Mutating a minibinder against bis(5'-nucleosyl)-tetraphosphatase

The target is bis(5'-nucleosyl)-tetraphosphatase [asymmetrical] from a Planctomycetota bacterium.

Target sequence: MSASLQFTPPPLPSLSESKISAAGLLLRRWHGGTDGHWRWLLVQNRKRGEWGFPKGHQDPGESLRETALRECAEETGIALLSIHEPPFELVYALPSGKAKQVAYFPARTSQERVVLSREHQAFAWLPRRDVRKRLIHDTLQKLFLAHVRSLE

Starting binder sequence: DAKRQIAKLIAEMKKFIKKAKKKVKKSKGSGASKAAKALKRLKNVLKALKEKVKEIEKSGKDEEFNDLFEIAQQSFEVYAERLMSLLSKN

Predicted complex (target, then binder):
């Protein structure tokens, strides 16, 4: 089941007055020394087989930034990283009527080794072009391209 | 130089972790479990940093120390700030 993506949260209460907040990392690593290029970490969900950035739901008392750091460490084992602001945000309505917000923070690491959680079956460090091809949702592709443009 | 700065950062991280362990052991309330998890993640950052230093030394690509220092410094600041915030609620 896929959800419709929007950049603006629903204005007022629907079937649910709460929103679901999530955060993840646009985590990149430099590959190939002086003449190298950026690669981003994608993980493959075990249940649906979909590729995406490390992300997860916000716990009580966390900022979205803290959520992104925690979920990356839990899902991939990567904690040695720098995280940057501002995040790129997506907001969309779920079939249940609840709004979902996902904030993606740009981040850098020098760690290449990944230790996946049980929720994921594969990972890949992919250059820009291959990330676009691997992501199946148009709005996430557009968000990623905006991120790449911001790197200058 | 960046290698020397990383060595100083590692020493600072070890000192901070030692103090934080004592405070986490004494902590109670809603933030105690989160503080313990934040401390564990900071220990993992230190471990990964030490491993990466050895990797760069082995490869001889000393220019990589500059990037590593920048990443490690911010990583430490982020987790230290979070941990102090969680511990101050006791």
């Amino acid at each position: 089941m896929s959800a419709s993506l929007q950049f603006t949260p629903p204005p007022l209460p629907s079937l649910s007055e709460s929103k679901i907040s999530a955060a993840g990392l646009l985590l990149r690593r430099w590959h190939g020394g002086t003449d190298g290029h950026w690669r981003w970490l994608l993980v493959q969900n075990r249940k649906r087989g979909e590729w995406g950035f490390p992300k997860g739901h916000q716990d009580p008392g966390e900022s979205l930034r803290e959520t992104a750091l925690r979920e990356c460490a839990e899902e991939t084992g990567i904690a040695l990283l720098s995280i940057h602001e501002p995040p790129f945000e997506l907001v969309y309505a779920l079939p249940s009527g609840k709004a979902k917000q996902v904030a993606y923070f740009p981040a850098r690491t020098s760690q290449e080794r990944v230790v996946l959680s049980r929720e994921h079956q594969a990972f890949a460090w992919l250059p820009r072009r291959d990330v676009r091809k691997r992501l199946i949702h148009d709005t996430l592709q557009k968000l990623f391209l905006a991120h790449v443009r911001s790197l200058e | 130089d960046a290698k020397r700065q990383i060595a100083k950062l590692i020493a600072e991280m070890k000192k901070f972790i030692k103090k934080a362990k004592k405070k986490v052991k004494k902590s109670k309330g809603s933030g105690a479990s989160k503080a313990a998890k934040a401390l564990k993640r900071l220990k993992n950052v230190l471990k990964a940093l030490k491993e990466k230093v050895k990797e760069i030394e082995k490869s001889g690509k000393d220019e990589e120390f500059n990037d590593l220092f920048e990443i490690a410094q911010q990583s430490f600041e982020v987790y230290a700030e979070r941990l102090m915030s969680l511990l101050s609620k006791n």

Every structure and every effect on binding described here is a computed prediction, and none has been measured.

The first step is p.Ala48Tyr, and with it in place the binder is predicted to bind the target far worse. Ala48, in the binder's second helix, rests against the target's loop residues Leu80 and Gln111. Tyrosine reaches the same residues, but the surrounding interface shifts. The binder's Val45 leaves target Leu80, its Lys34 loses a hydrogen bond to the backbone of target Pro60, and its Arg82 loses a salt bridge to target Glu66. A likely reading is that the ring is too bulky for a spot that a methyl group already fills. The starting design remains the running best.

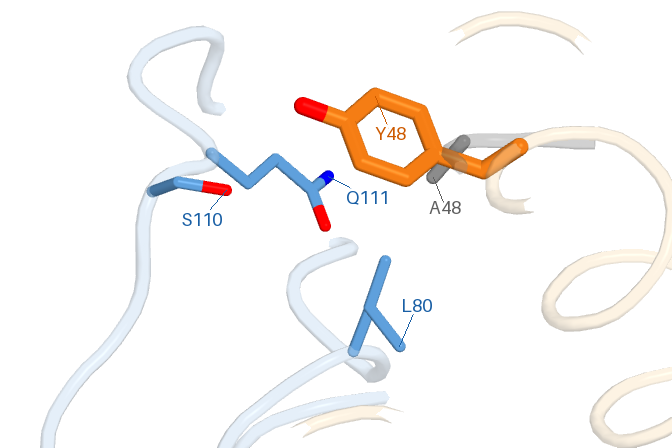
The binder mutation p.Ala48Tyr, with the old side chain in gray, the new one in orange, and target Leu80, Ser110 and Gln111 in blue. In every panel, a dashed line is a polar contact in that particular model; the text goes by what most predictions agree on, which may be fewer bonds.

For binding to the target, the next mutation, p.Val45Arg, is predicted to be strongly detrimental. Val45 sits one turn earlier in the same binder helix, against target Ala79 and Leu80. With arginine there, the complex cannot be modelled reliably, so the new contacts are unknown. A long, charged side chain is presumably hard to accommodate against this nonpolar stretch of loop. Valine stays.

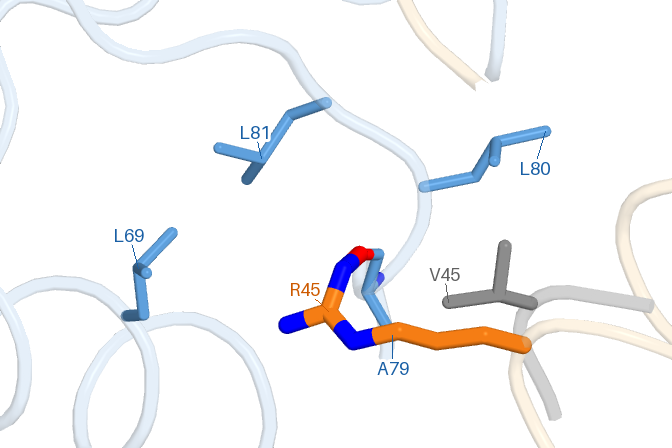
The site of p.Val45Arg, with target Leu69, Ala79, Leu80 and Leu81.

In the binder's third helix, p.Ile71Asp strengthens predicted binding to the target. Ile71 makes nonpolar contact with target Leu80, Leu81 and Thr109. Aspartate keeps the contact with Leu81, and adds a hydrogen bond to Ser82 and a salt bridge to Arg108, both in strands of the target. Elsewhere, the binder's Val45 eases away from target Ala79 and Leu80, and its Lys34 loses the bond to target Pro60. The new polar interactions appear to outweigh these losses, which shows why a hydrophobic interface residue is worth questioning when polar partners lie within reach. This design becomes the running best.

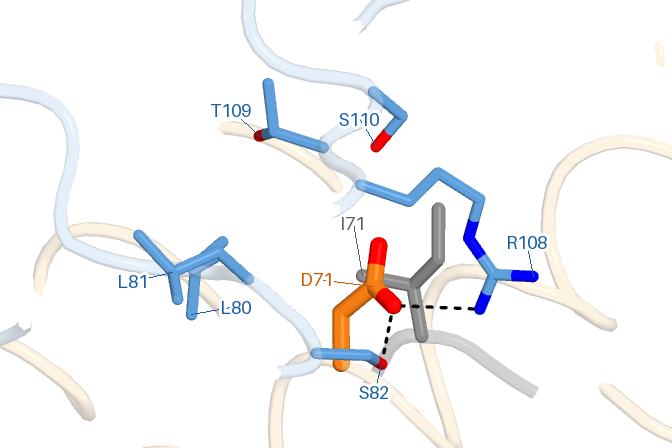
The mutation p.Ile71Asp among target Leu80, Leu81, Ser82, Arg108, Thr109 and Ser110.

Here p.Lys37Arg is examined, and predicted binding is essentially unaffected by it. Position 37 lies in the binder's second helix, where neither lysine nor arginine makes a lasting contact with the target. Exchanging one positive side chain for another probably matters little when neither has a partner. The running best keeps its lysine.

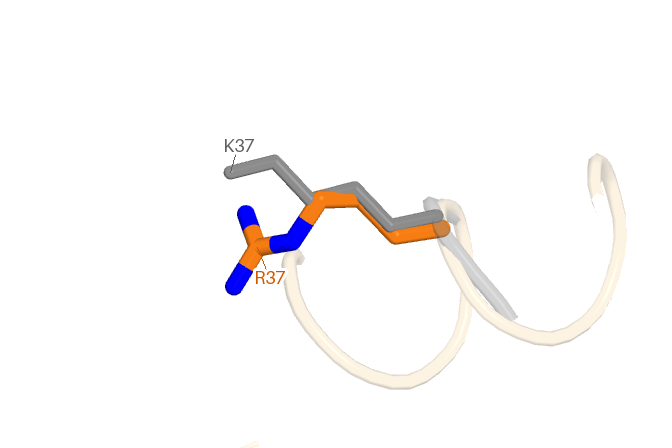
The mutation p.Lys37Arg, with no target residue near enough to be drawn.

With p.Lys34Met in place, the binder plausibly binds the target about the same, according to the prediction. In the running best, Lys34 of the second helix only grazes the target's loop residue Pro60. Methionine, similar in length but uncharged, finds no stable contact at all. There seems to be little to lose at this edge of the interface, and the mutation is not kept.

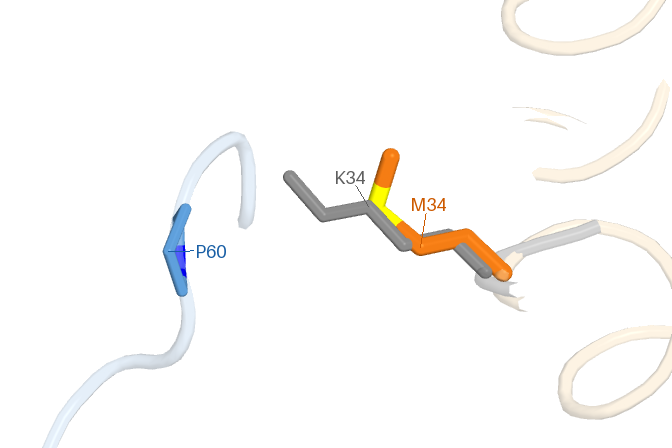
The mutation p.Lys34Met near target Pro60.

For binding to the target, p.Asp67Leu is predicted to be detrimental. Asp67, in the binder's third helix, lies against target Arg108 and forms a salt bridge with it. Leucine still touches the arginine but offers nothing polar to its charged end. Small contacts are also traded elsewhere: the binder's Leu68 meets target Leu80, for instance, while its Ser75 leaves target Leu69. One reasonable inference is that a purely hydrophobic side chain is a poor neighbour for this arginine. Aspartate is retained.

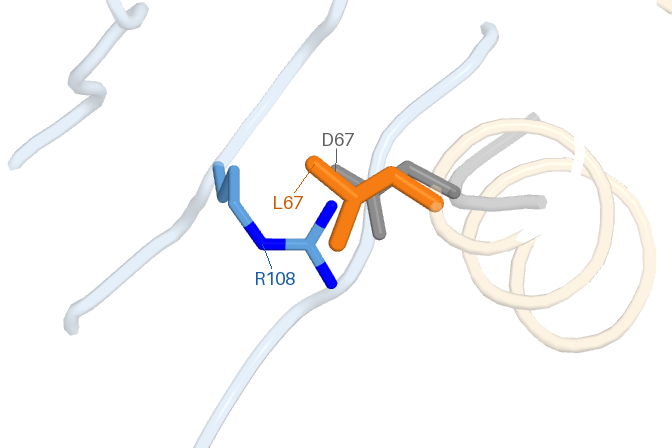
The mutation p.Asp67Leu beside target Arg108.

Back in the binder's second helix, p.Asn44Tyr weakens predicted binding to the target. Asn44 only brushes target Ala79. Tyrosine settles against that residue and forms hydrogen bonds to target Gln111 and the backbone of target Gly77. Meanwhile, the binder's Arg41 moves off target Arg70, its Ser75 leaves target Leu69, and its Glu81 comes close to the similarly negative target Glu66. The ring may win its local contacts at the expense of the overall fit, although the contacts alone do not settle the cause. The running best is unchanged.

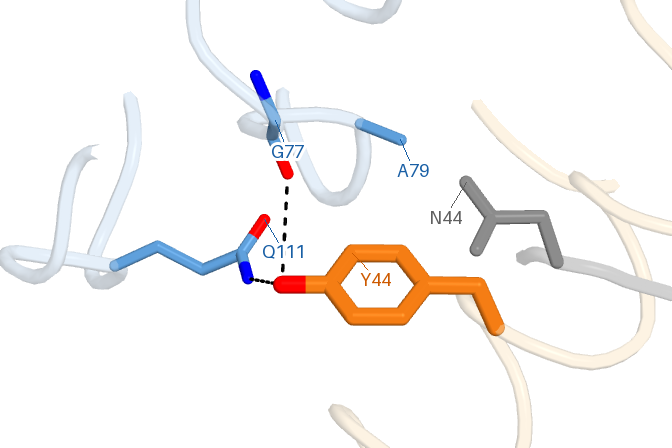
The mutation p.Asn44Tyr with target Gly77, Ala79 and Gln111.

The next step examines p.Glu70Gly, which leaves predicted binding about where it was. Glu70, in the binder's third helix, forms a salt bridge with target Arg108. Glycine gives this up and makes only a faint contact with target Ser82. The binder's Asp67 and Asp71 also pair with Arg108 in the running best, so the glutamate may be redundant. With nothing gained, Glu70 stays.

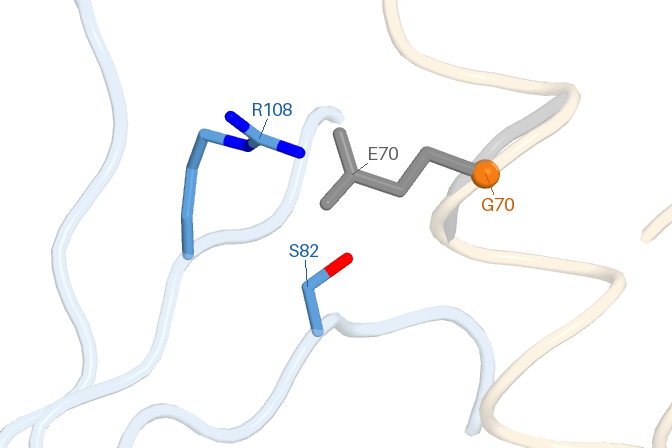
The mutation p.Glu70Gly near target Ser82 and Arg108.

With p.Val45Ala in place, the binder is predicted to bind the target better. In the running best, Val45 touches target Ala79 and Leu80 only lightly, and so does alanine. The differences appear in the binder's third helix. Its Tyr79 moves a hydrogen bond from the backbone of target Arg70 to that of target Ala79, its Arg82 shifts from target Gly61 to Glu62, and its Ser75 leaves target Leu69. A smaller side chain at position 45 may let the binder seat itself more comfortably, which would also fit the poor result with arginine. Ala45 joins Asp71 in the new running best.

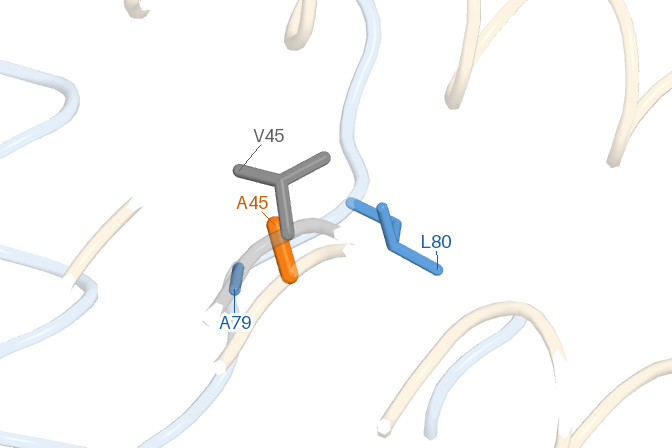
The mutation p.Val45Ala facing target Ala79 and Leu80.

For binding to the target, p.Val78Ile is predicted to be beneficial. Val78, in the binder's third helix, rests on Glu66 and Leu69 in a helix of the target. Isoleucine has the same partners, and the only other change is that the binder's Ser75 loses a hydrogen bond to the backbone of target Ala79. The contacts therefore do not explain the gain, though the extra carbon may fill the space against the target helix more snugly. Ile78 is carried forward with Ala45 and Asp71.

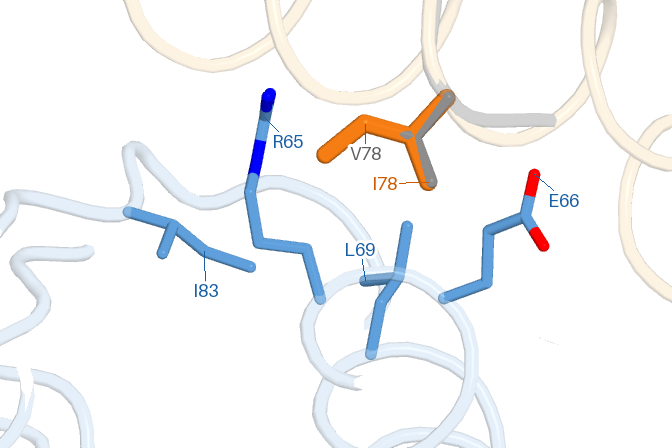
The mutation p.Val78Ile with target Arg65, Glu66, Leu69 and Ile83.

In the binder, p.Asp67Asn leaves predicted binding to the target much as it is. Asparagine has nearly the shape of aspartate without the charge. It stays against target Arg108 and replaces the salt bridge with a hydrogen bond. Set beside the leucine result, this suggests that polarity matters more here than a full negative charge. The running best keeps Asp67.

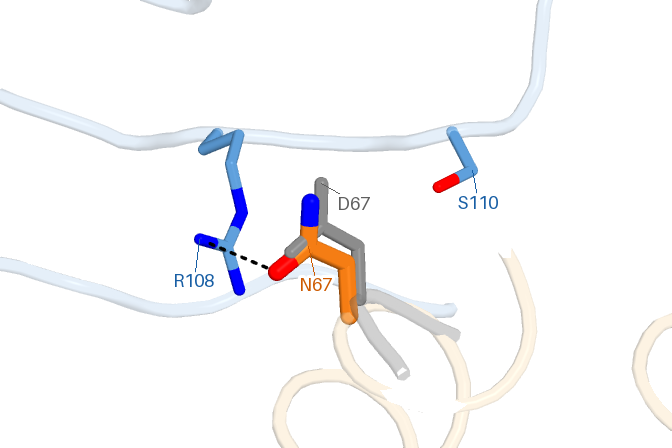
The mutation p.Asp67Asn with target Arg108 and Ser110.

Here p.Lys34Glu is examined, and binding to the target is predicted to be about the same. In the current running best, the binder's Lys34 forms a salt bridge with Asp59 in a target loop. Glutamate reverses the charge and places one negative group near another. That even this is tolerated suggests a mobile, water-exposed pairing that contributes little, in keeping with the methionine result. The mutation is not adopted.

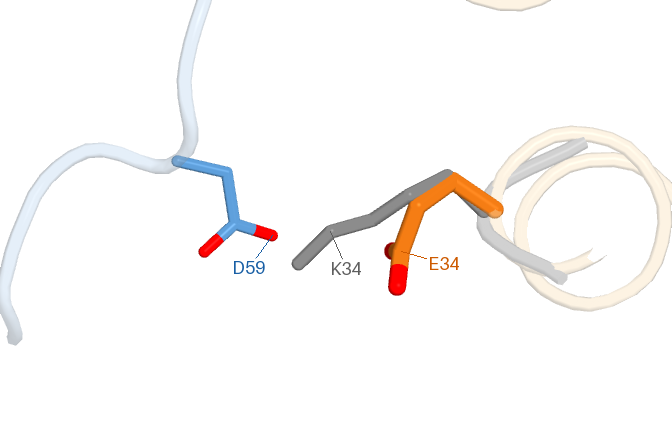
The mutation p.Lys34Glu near target Asp59.

With p.Asp67Glu in place, the binder is expected to bind the target about as well as the running best does. Glutamate keeps the charge and adds a carbon to the side chain. It still lies against target Arg108, but the salt bridge is gone. That bridge thus looks dispensable. The residues tolerated at binder position 67 are all polar, although the contacts alone do not show why glutamate fares better than leucine. Asp67 remains.

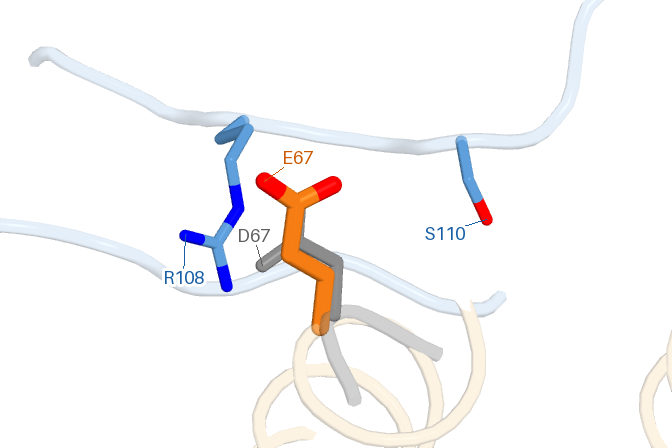
The mutation p.Asp67Glu with target Arg108 and Ser110.

For binding to the target, p.Glu70Ala is predicted to be neutral. The binder again loses the salt bridge from Glu70 to target Arg108, and alanine only skims that arginine and target Ser82. Alanine favors a helix much more than glycine does, yet neither shifts the outcome. The simplest inference is that this side chain adds little while the neighbouring aspartates are present. The running best stands.

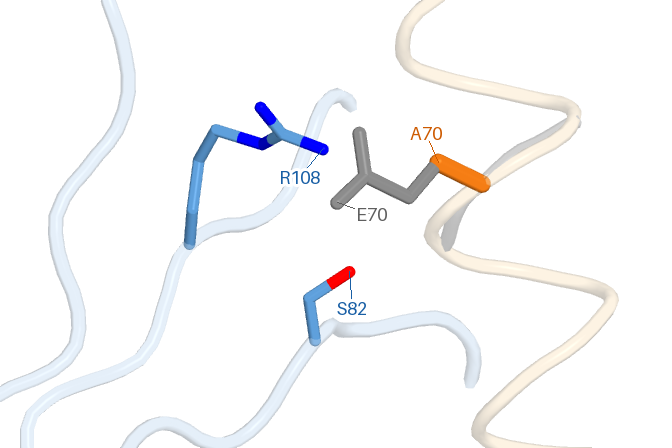
The mutation p.Glu70Ala near target Ser82 and Arg108.

In the binder's third helix, p.Tyr79Lys weakens predicted binding to the target. Tyr79 lies against target Leu69 and Ala79 and forms a hydrogen bond to the backbone of the latter. Lysine preserves a hydrogen bond to that backbone but loses the nonpolar contacts. Elsewhere, the binder's Ser75 regains its bond to target Ala79, and its Lys34 parts from target Asp59. The tyrosine's value probably lies in its ring, which covers a hydrophobic patch that a slender, charged chain cannot. Tyrosine is kept.

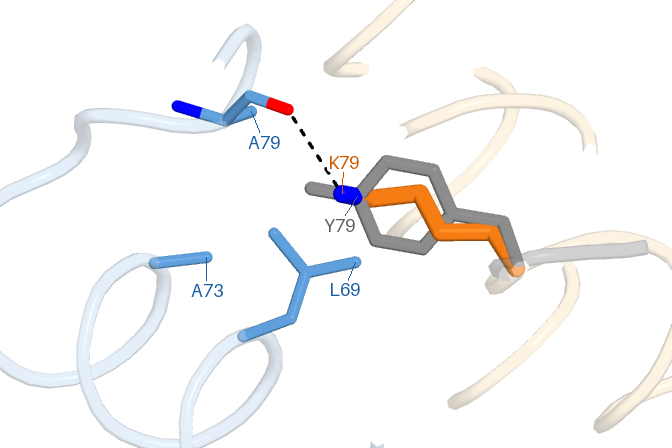
The mutation p.Tyr79Lys with target Leu69, Ala73 and Ala79.

The best design overall carries p.Val45Ala+p.Ile71Asp+p.Val78Ile. It is predicted to bind far better than the starting design, and its interface is modelled with confidence.

Final binder sequence: DAKRQIAKLIAEMKKFIKKAKKKVKKSKGSGASKAAKALKRLKNALKALKEKVKEIEKSGKDEEFNDLFEDAQQSFEIYAERLMSLLSKN

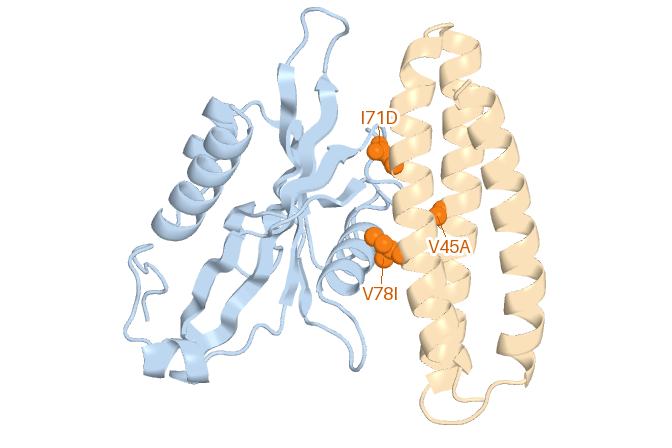
The whole final complex, with the target in pale blue, the binder in pale orange, and the side chains that differ from the start as orange spheres.

Against this target, the predictions favor a binder whose third helix combines a polar anchor with a hydrophobic one. The polar anchor is aspartate at binder position 71, which in the final model engages target Ser82, Arg108 and the backbone of Ser110. Position 67 supports it and does best with a polar side chain, whether aspartate, asparagine or glutamate. The hydrophobic anchor is isoleucine at 78 with tyrosine at 79, both covering target Leu69. Between the anchors, the binder's Gln74 and Ser75 form hydrogen bonds to the target backbone, though neither was varied.

On the second helix, the predictions favor small side chains facing target Ala79 and Leu80, with alanine at binder positions 45 and 48. They argue against tyrosine at 44 or 48, arginine at 45, leucine at 67 and lysine at 79. Positions 34, 37 and 70 tolerate the changes tried, even where a salt bridge is lost, so a close fit and well-placed anchors appear to matter more for predicted binding than additional charge pairs.